Side-chain swaps in a minibinder for a HicB family antitoxin

The target is a bacterial HicB family antitoxin: MMEHKGYLAHTEFDDEGNVFHGEVVNVRDVITFQGKTVEELRRAFQDSVEDYLTFCADRGEEPERPFAGRFTVRLSPEQHRRVVLAAEKAGKGIEKWMTKVVTQAAGSGTEGKSRKLSSQPLQPMRQTARRSS

The starting design is a minibinder of 91 residues: MLEEVLELVEDLEELAEEEMKSRLMRKSALAFLDQFERLAESKAEKGELGPKEAVKIVDRLSKKMKRNFQPVVPEVAELFEELFEEFKREN

In silico complex, binder last:
């Protein structure tokens, strides 16, 4: 991913516009840009980040830091109900519960996939041996 | 002055909807206009949006949109510029 001042951009080909399109992915605000070439796209990215910083300064607001640790999800009413009930069952506030679940998934995605495929005998060092708990 | 700025924003949004064929480009233009609208509203709430300040922030939006769209859709960027110049002449 392209990076400027900590902001990361995802890019894709815009077939309708016959150009590359980019968006910053690690903040909640919408920051986008376009370019016909790689060089144009990189410049447009940098310019879009600088413009965002300027608009924040003009409003007297601090810009959102890249990876500020906040994002928004949208859930159906039924998904929302299930998440709230799961957090309550775990005895946690919804933010703490979500933090645990999301970071575990982000940190263990490959473990859940690869560890289950073959014969089941797991190596003893898979932790139960060390903690006994 | 806020009303005149918001009318400009509305005209620019309409122009983007009518002239930009790409959904992703329209999304980009509307995002710039949303940021600009929030700026104008913030200054108006503080009593800071007189004609000189309005022209100043409109000029900044104009430069941002020209930088972003002139290289990829110059014909649409010129239409945006015409609206920006008209606003600046009238205020």
């Amino acid at each position: 991913m392209m990076e400027h001042k900590g902001y990361l951009a995802h890019t894709e080909f815009d077939d309708e516009g016959n150009v590359f399109h980019g968006e910053v992915v690690n903040v909640r605000d919408v920051i986008t840009f376009q370019g016909k070439t790689v060089e144009e796209l990189r410049r447009a990215f940098q310019d879009s980040v600088e413009d965002y910083l300027t608009f924040c300064a003009d409003r007297g607001e601090e810009p959102e830091r890249p990876f500020a640790g906040r994002f928004t999800v949208r859930l159906s009413p039924e998904q929302h109900r299930r998440v709230v009930l799961a957090a309550e069952k775990a005895g946690k506030g919804i933010e703490k519960w979500m933090t645990k679940v999301v970071t575990q998934a982000a940190g263990s995605g490959t473990e859940g996939k690869s560890r289950k495929l073959s014969s089941q005998p797991l190596q003893p060092m898979r932790q139960t041996a060390r903690r006994s708990s | 002055m806020l009303e005149e700025v918001l009318e400009l924003v509305e005209d620019l949004e309409e122009l983007a909807e009518e002239e930009m064929k790409s959904r992703l480009m329209r999304k980009s233009a509307l995002a710039f206009l949303d940021q600009f609208e929030r700026l104008a509203e913030s200054k108006a709430e503080k009593g800071e949006l007189g004609p000189k300040e309005a022209v100043k922030i409109v000029d900044r939006l104009s430069k941002k949109m020209k930088r972003n769209f002139q290289p990829v859709v110059p014909e649409v960027a010129e239409l945006f510029e015409e609206l920006f110049e008209e606003f600046k002449r009238e205020n």

The site on the target spans strands, loops and a helix. It carries acidic residues throughout, including Asp14, Glu23, Asp29, Asp47, Asp51 and Asp58, with nonpolar surface at Val19, Val30 and Phe55. The binder meets it with its second and third helices and the loop leading into the second. All structures and binding effects described here are model predictions, not experimental findings.

Each step swaps one or two binder residues in the working design, meaning the best design so far. A swap is carried forward only where stated.

Step 1. With S22N and L24H together, predicted binding goes down. In the working design, Ser22 hydrogen-bonds to the target's Asp14 and rests against Glu16, while the binder's Leu24 lies across target residues Glu12, Asp14 and His21. The variant cannot be placed reliably on the target, so its contacts are unknown, and either swap could be responsible.

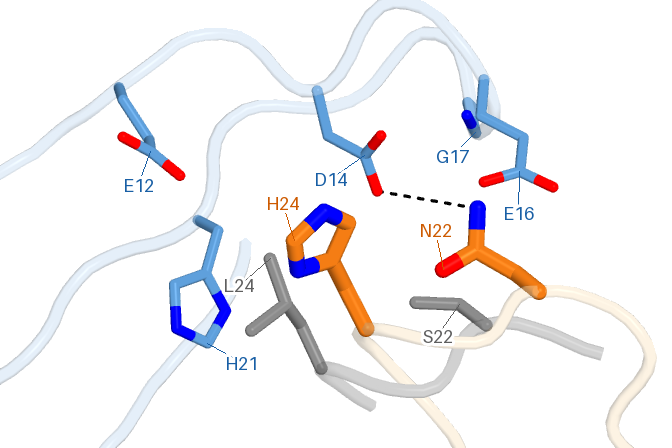
The S22N and L24H swaps, with old side chains in gray, new ones in orange, and target residues Glu12, Asp14, Glu16, Gly17 and His21 in blue. Each close-up shows one of several predicted models, with close polar atoms joined by dashes; some don't hold up in repeat predictions, and the text doesn't count them.

Step 2. For binding to the target, K46D is predicted to be about neutral. The binder's Lys46 hydrogen-bonds to the backbone of the target's Arg59, whereas aspartate finds no lasting partner. Since even a reversal of charge is tolerated, that bond probably contributes little.

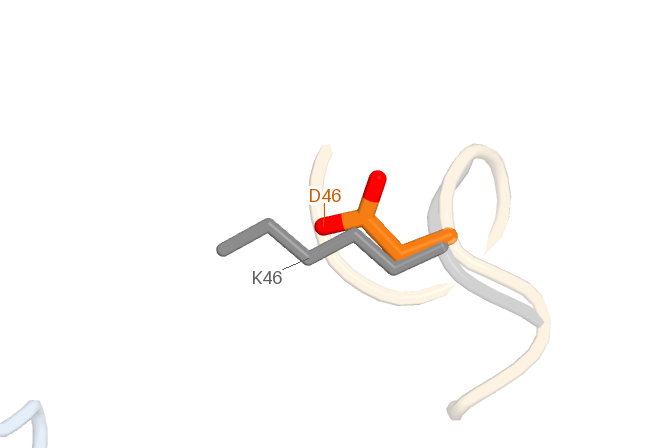
The K46D swap, with the old binder laid onto the new pose and no target residue near enough to draw.

Step 3. One would expect the S42E variant to bind about as tightly as the working design. The binder's Ser42 only grazes the target's Arg59, and glutamate forms no stable pair with it. The binder shifts, adding packing on the target's Val30 and Asp51 but losing salt bridges to Glu23 and Asp29 and a hydrogen bond to Gln34. These changes may roughly cancel.

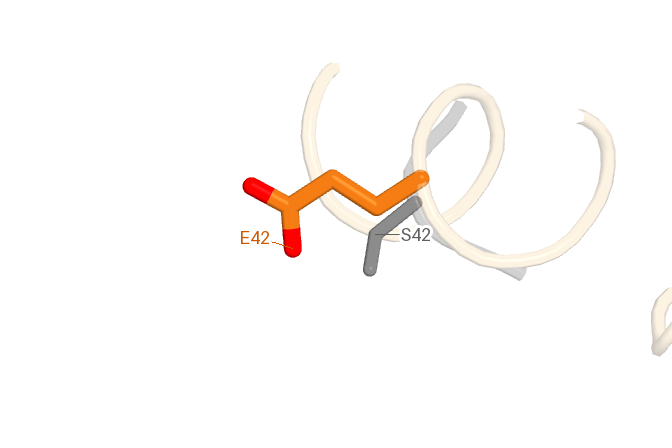
The S42E swap, with the old binder overlaid on the new pose and no target residue within drawing range.

Step 4. The model suggests that S22V with R67K leaves affinity lower than before. Valine lacks the hydroxyl that Ser22 offers the target's Asp14. Lysine keeps the charge of the binder's Arg67, but not the broad guanidinium group that bridges the target's Asp47 and Asp51. Either loss could matter, and the variant gives no dependable pose to examine.

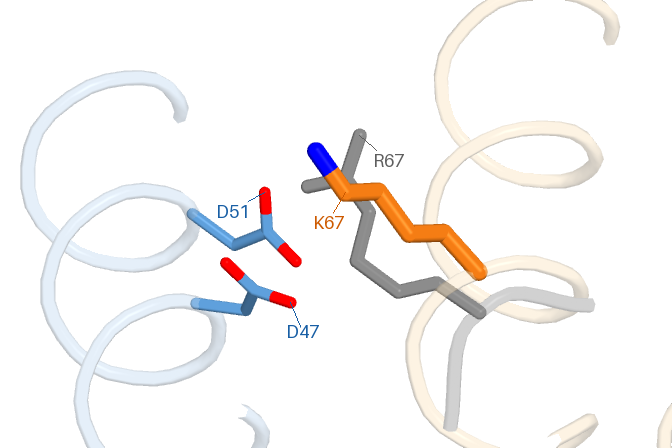
The R67K swap beside the target's Asp47 and Asp51, with the variant laid onto the earlier pose.

Step 5. Of the working design and the N68Q variant, the better predicted binder is the variant, by a wide margin. On the third helix, Asn68 brushes the target's Thr32, Phe33, Gln34 and Ser48. Glutamine, one methylene longer, lightly touches Phe33, Gln34, Ala44, Ser48 and Asp51, and the binder's Gln35 and Arg38 gain contacts with the target's Arg59. The longer reach may seat the binder better, although such light contacts do not fully explain the gain. N68Q is carried forward.

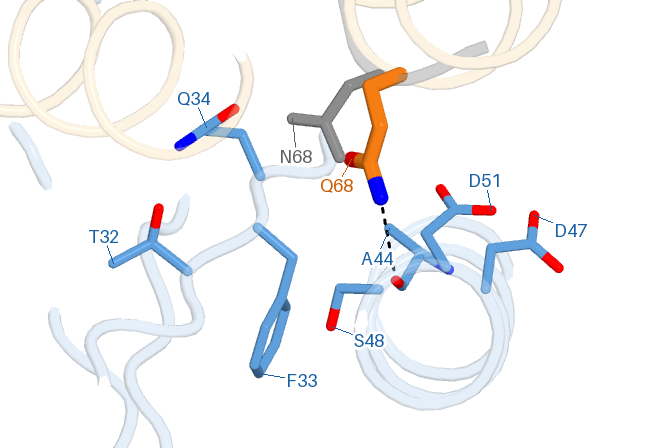
The N68Q swap among target residues Thr32, Phe33, Gln34, Ala44, Asp47, Ser48 and Asp51.

Step 6. The computed verdict on K27L is that it strongly destabilizes binding. Lys27, on the second helix, forms a salt bridge with the target's Glu23. Leucine cannot pair with a carboxylate, and the variant has no trustworthy placement, which suggests that this charge pair helps anchor the binder on the strands.

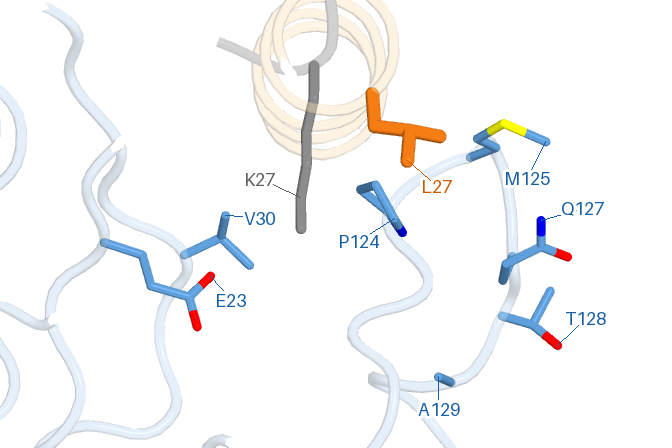
The K27L swap with the target's Glu23, Val30 and several residues between Pro124 and Ala129.

Step 7. With K64I, predicted binding goes up. At this third-helix position, lysine and isoleucine both lie against the target's Asp51 and Phe55, so the contacts alone do not explain the difference. The lysine makes no salt bridge there, and a less flexible, nonpolar side chain may supply the same packing at lower cost. K64I joins the working design.

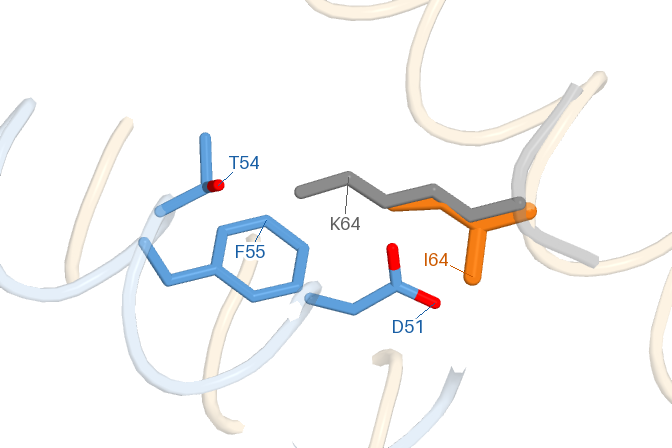
The K64I swap next to the target's Asp51, Thr54 and Phe55.

Step 8. For binding, the pair S28N and F69Q is predicted to be severely detrimental. The binder's Ser28 hydrogen-bonds to the target's Thr32 and Gln34, and its Phe69 just reaches that same glutamine. No reliable complex emerges for the variant. Asparagine may crowd a space suited to serine, or losing the aromatic ring may loosen the binder's own packing; the two effects cannot be separated.

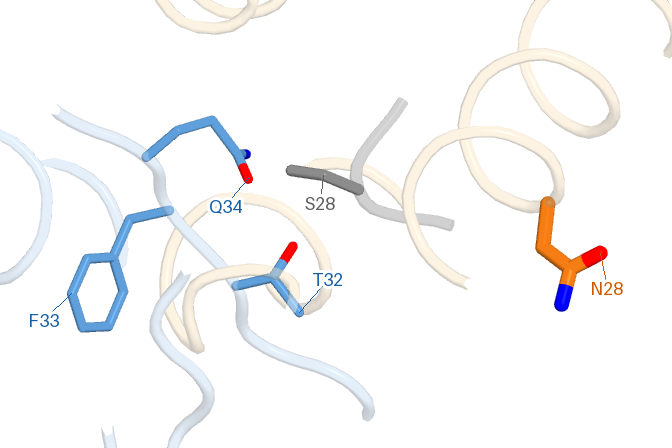
The S28N swap near the target's Thr32, Phe33 and Gln34, with the variant laid onto the earlier pose.

Step 9. A variant carrying R23N and F32L would be expected to bind about as tightly as the working design. Binder position 23 bonds to the target's Glu16 through its backbone, which asparagine does as well as arginine. Leu32 settles against the target's Phe55 in place of several glancing contacts by Phe32. Meanwhile, the binder's Gln68 loses a hydrogen bond that it makes in the working design to the backbone of the target's Ala44, perhaps offsetting any gain.

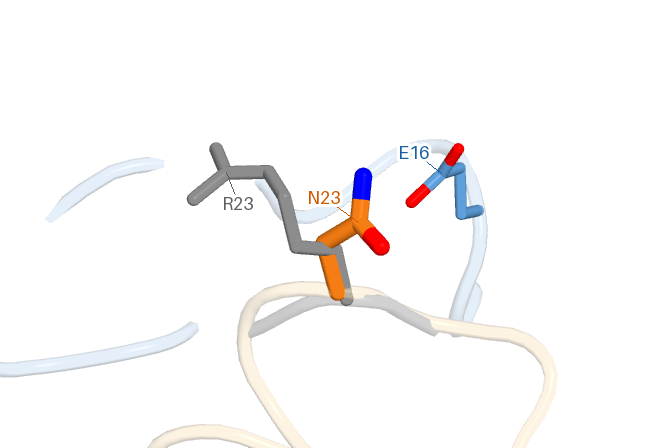
The R23N swap beside the target's Glu16.

Step 10. In the model, Q35R leaves affinity lower than before. Gln35, on the second helix, packs against the target's Tyr52 and Phe55 and hydrogen-bonds to Arg59. Arginine keeps the packing but bonds to the backbone of the target's Val30 instead. The binder also loses the contact of its Phe36 with the target's Phe55 and the bond from its Gln68 to Ala44, so the cost may lie in disturbing other contacts.

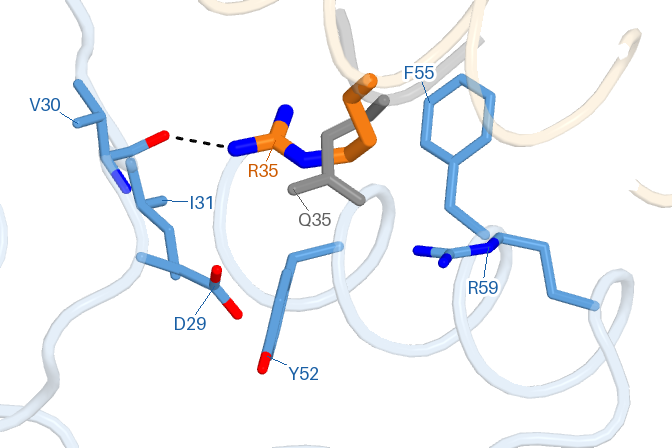
The Q35R swap among target residues Asp29, Val30, Ile31, Tyr52, Phe55 and Arg59.

Step 11. Between the working design and the Q35Y variant, the better predicted binder is the working design. Tyrosine behaves much like arginine, keeping the aromatic packing while exchanging the target's Arg59 for the Val30 backbone. The binder's Gln68 again loses its bond, and its Arg38 loses a salt bridge to the target's Asp29. A bulky residue seems hard to accommodate here in this background.

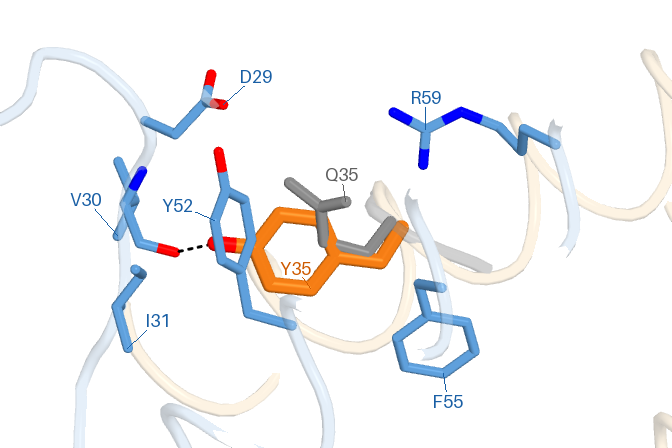
The Q35Y swap among target residues Asp29, Val30, Ile31, Tyr52, Phe55 and Arg59.

Step 12. For Q35R combined with L61Y, the computed verdict is that binding is stabilized. Arg35 again bonds to the target's Val30 backbone and lies against Phe55. On the third helix, Leu61 has no persistent target contact, while Tyr61 just reaches Phe55. This variant differs from that of step 10 only by L61Y, so the tyrosine makes the difference, at least alongside Arg35. Its faint contact hardly explains why, and it may act by adjusting how the helices sit. Both swaps are carried forward.

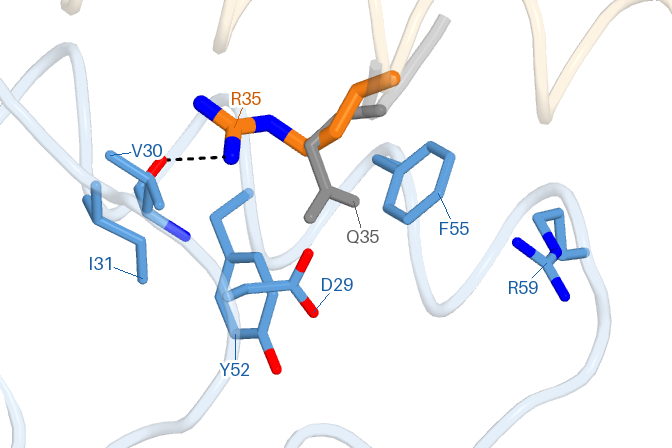
The Q35R swap of the double variant, with target residues Asp29, Val30, Ile31, Tyr52, Phe55 and Arg59.

Step 13. With S62G and I64F, predicted binding stays roughly level. Binder position 62 has no regular target partner as either residue. Phe64 spreads over the target's Asp47, Ser48 and Asp51, where Ile64 meets only Asp51. The binder's Arg35 gains a salt bridge to Asp51 as its Arg67 loses one, and the broader contact brings no evident net benefit.

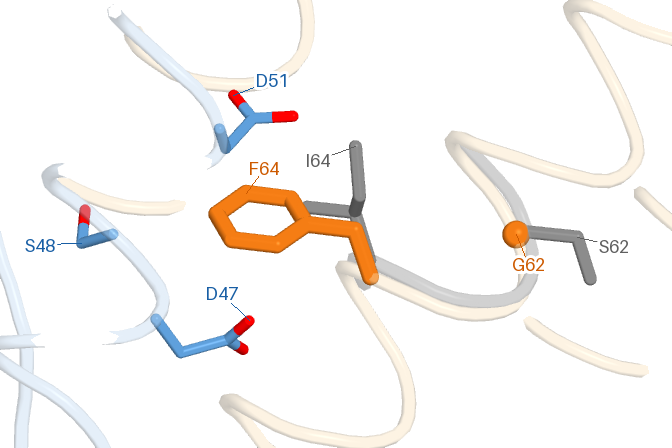
The S62G and I64F swaps with the target's Asp47, Ser48 and Asp51.

Step 14. For binding, A31L is predicted to be detrimental. Alanine and leucine both rest on the target's Val30, but in the variant the binder's Arg38 loses its salt bridge to Asp29 and its Arg67 no longer packs against Asp47. The larger side chain may wedge the second helix away from the target loop.

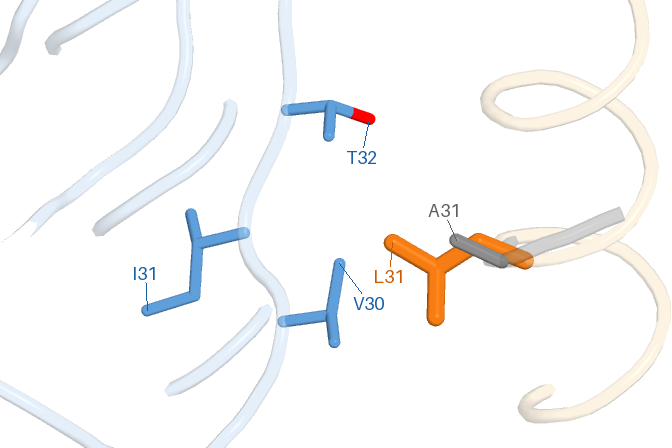
The A31L swap beside the target's Val30, Ile31 and Thr32.

Step 15. One would expect the R35P variant to bind far more weakly than the working design. Proline still touches the target's Phe55 but loses the bond to the Val30 backbone, and the binder's Arg38 and Leu39 both come off Phe55. Lacking a backbone amide hydrogen, proline probably also distorts the middle of the second helix.

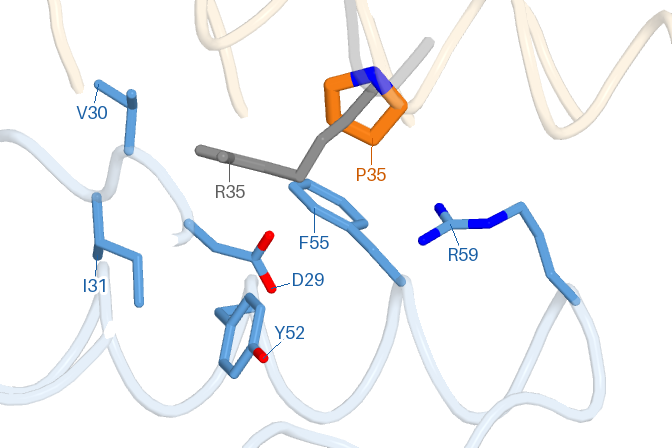
The R35P swap among target residues Asp29, Val30, Ile31, Tyr52, Phe55 and Arg59.

Step 16. The model suggests that S22Q lowers affinity. Glutamine lies against the target's Glu16 and Gly17 but gives up serine's hydrogen bond to Asp14. A short hydroxyl side chain appears to suit this loop position, a reading consistent with the paired swaps of steps 1 and 4.

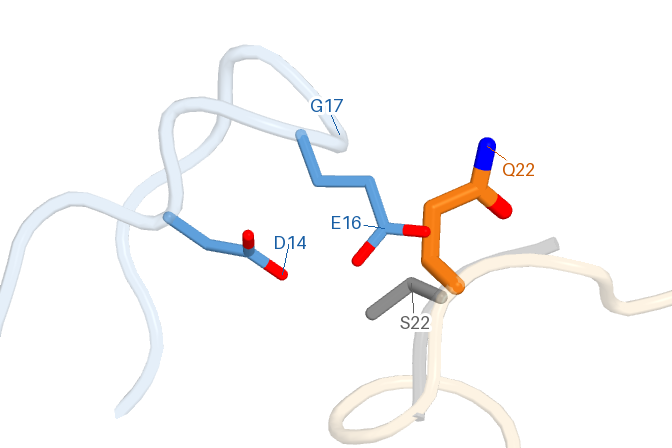
The S22Q swap near the target's Asp14, Glu16 and Gly17.

The best design overall comes from step 12. It carries Q35R, L61Y, K64I and N68Q, has a confidently modelled interface, and is predicted to bind far better than the starting design.

Its sequence is: MLEEVLELVEDLEELAEEEMKSRLMRKSALAFLDRFERLAESKAEKGELGPKEAVKIVDRYSKIMKRQFQPVVPEVAELFEELFEEFKREN

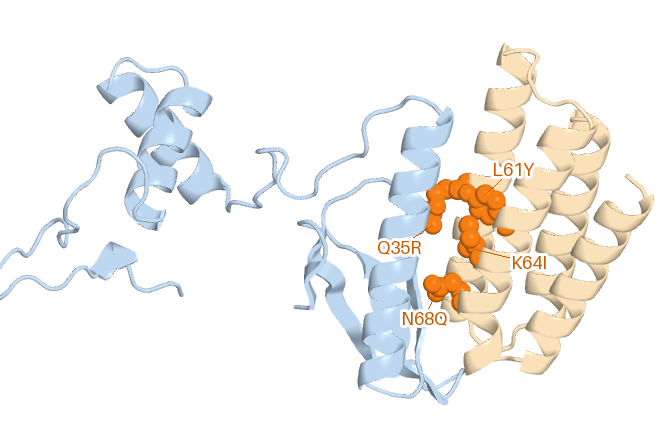
The final complex, with the target in pale blue, the binder in pale orange, and the side chains changed from the start as orange spheres.

The predictions favor a binder that meets this acidic site with well-placed polar and basic groups. The clearest cases are serine at binder position 22, facing the target's Asp14, and lysine at 27, facing Glu23. The binder's Arg38, Arg60 and Arg67 add salt bridges, Ser28 adds hydrogen bonds, and Leu24, Met25, Leu39 and Val72 add packing, although none of these is tested alone.

Against the target's helix, the predictions favor glutamine over asparagine at binder position 68 and a nonpolar residue such as isoleucine at 64. Arginine at 35 is favored only in company with tyrosine at 61, and position 31 is best left small. Binder positions 23, 32, 42, 46 and 62 appear to tolerate the swaps tried. The changes to avoid are proline at 35, added bulk at 22 or 31, loss of the charge at 27, and the pairing of S28N with F69Q.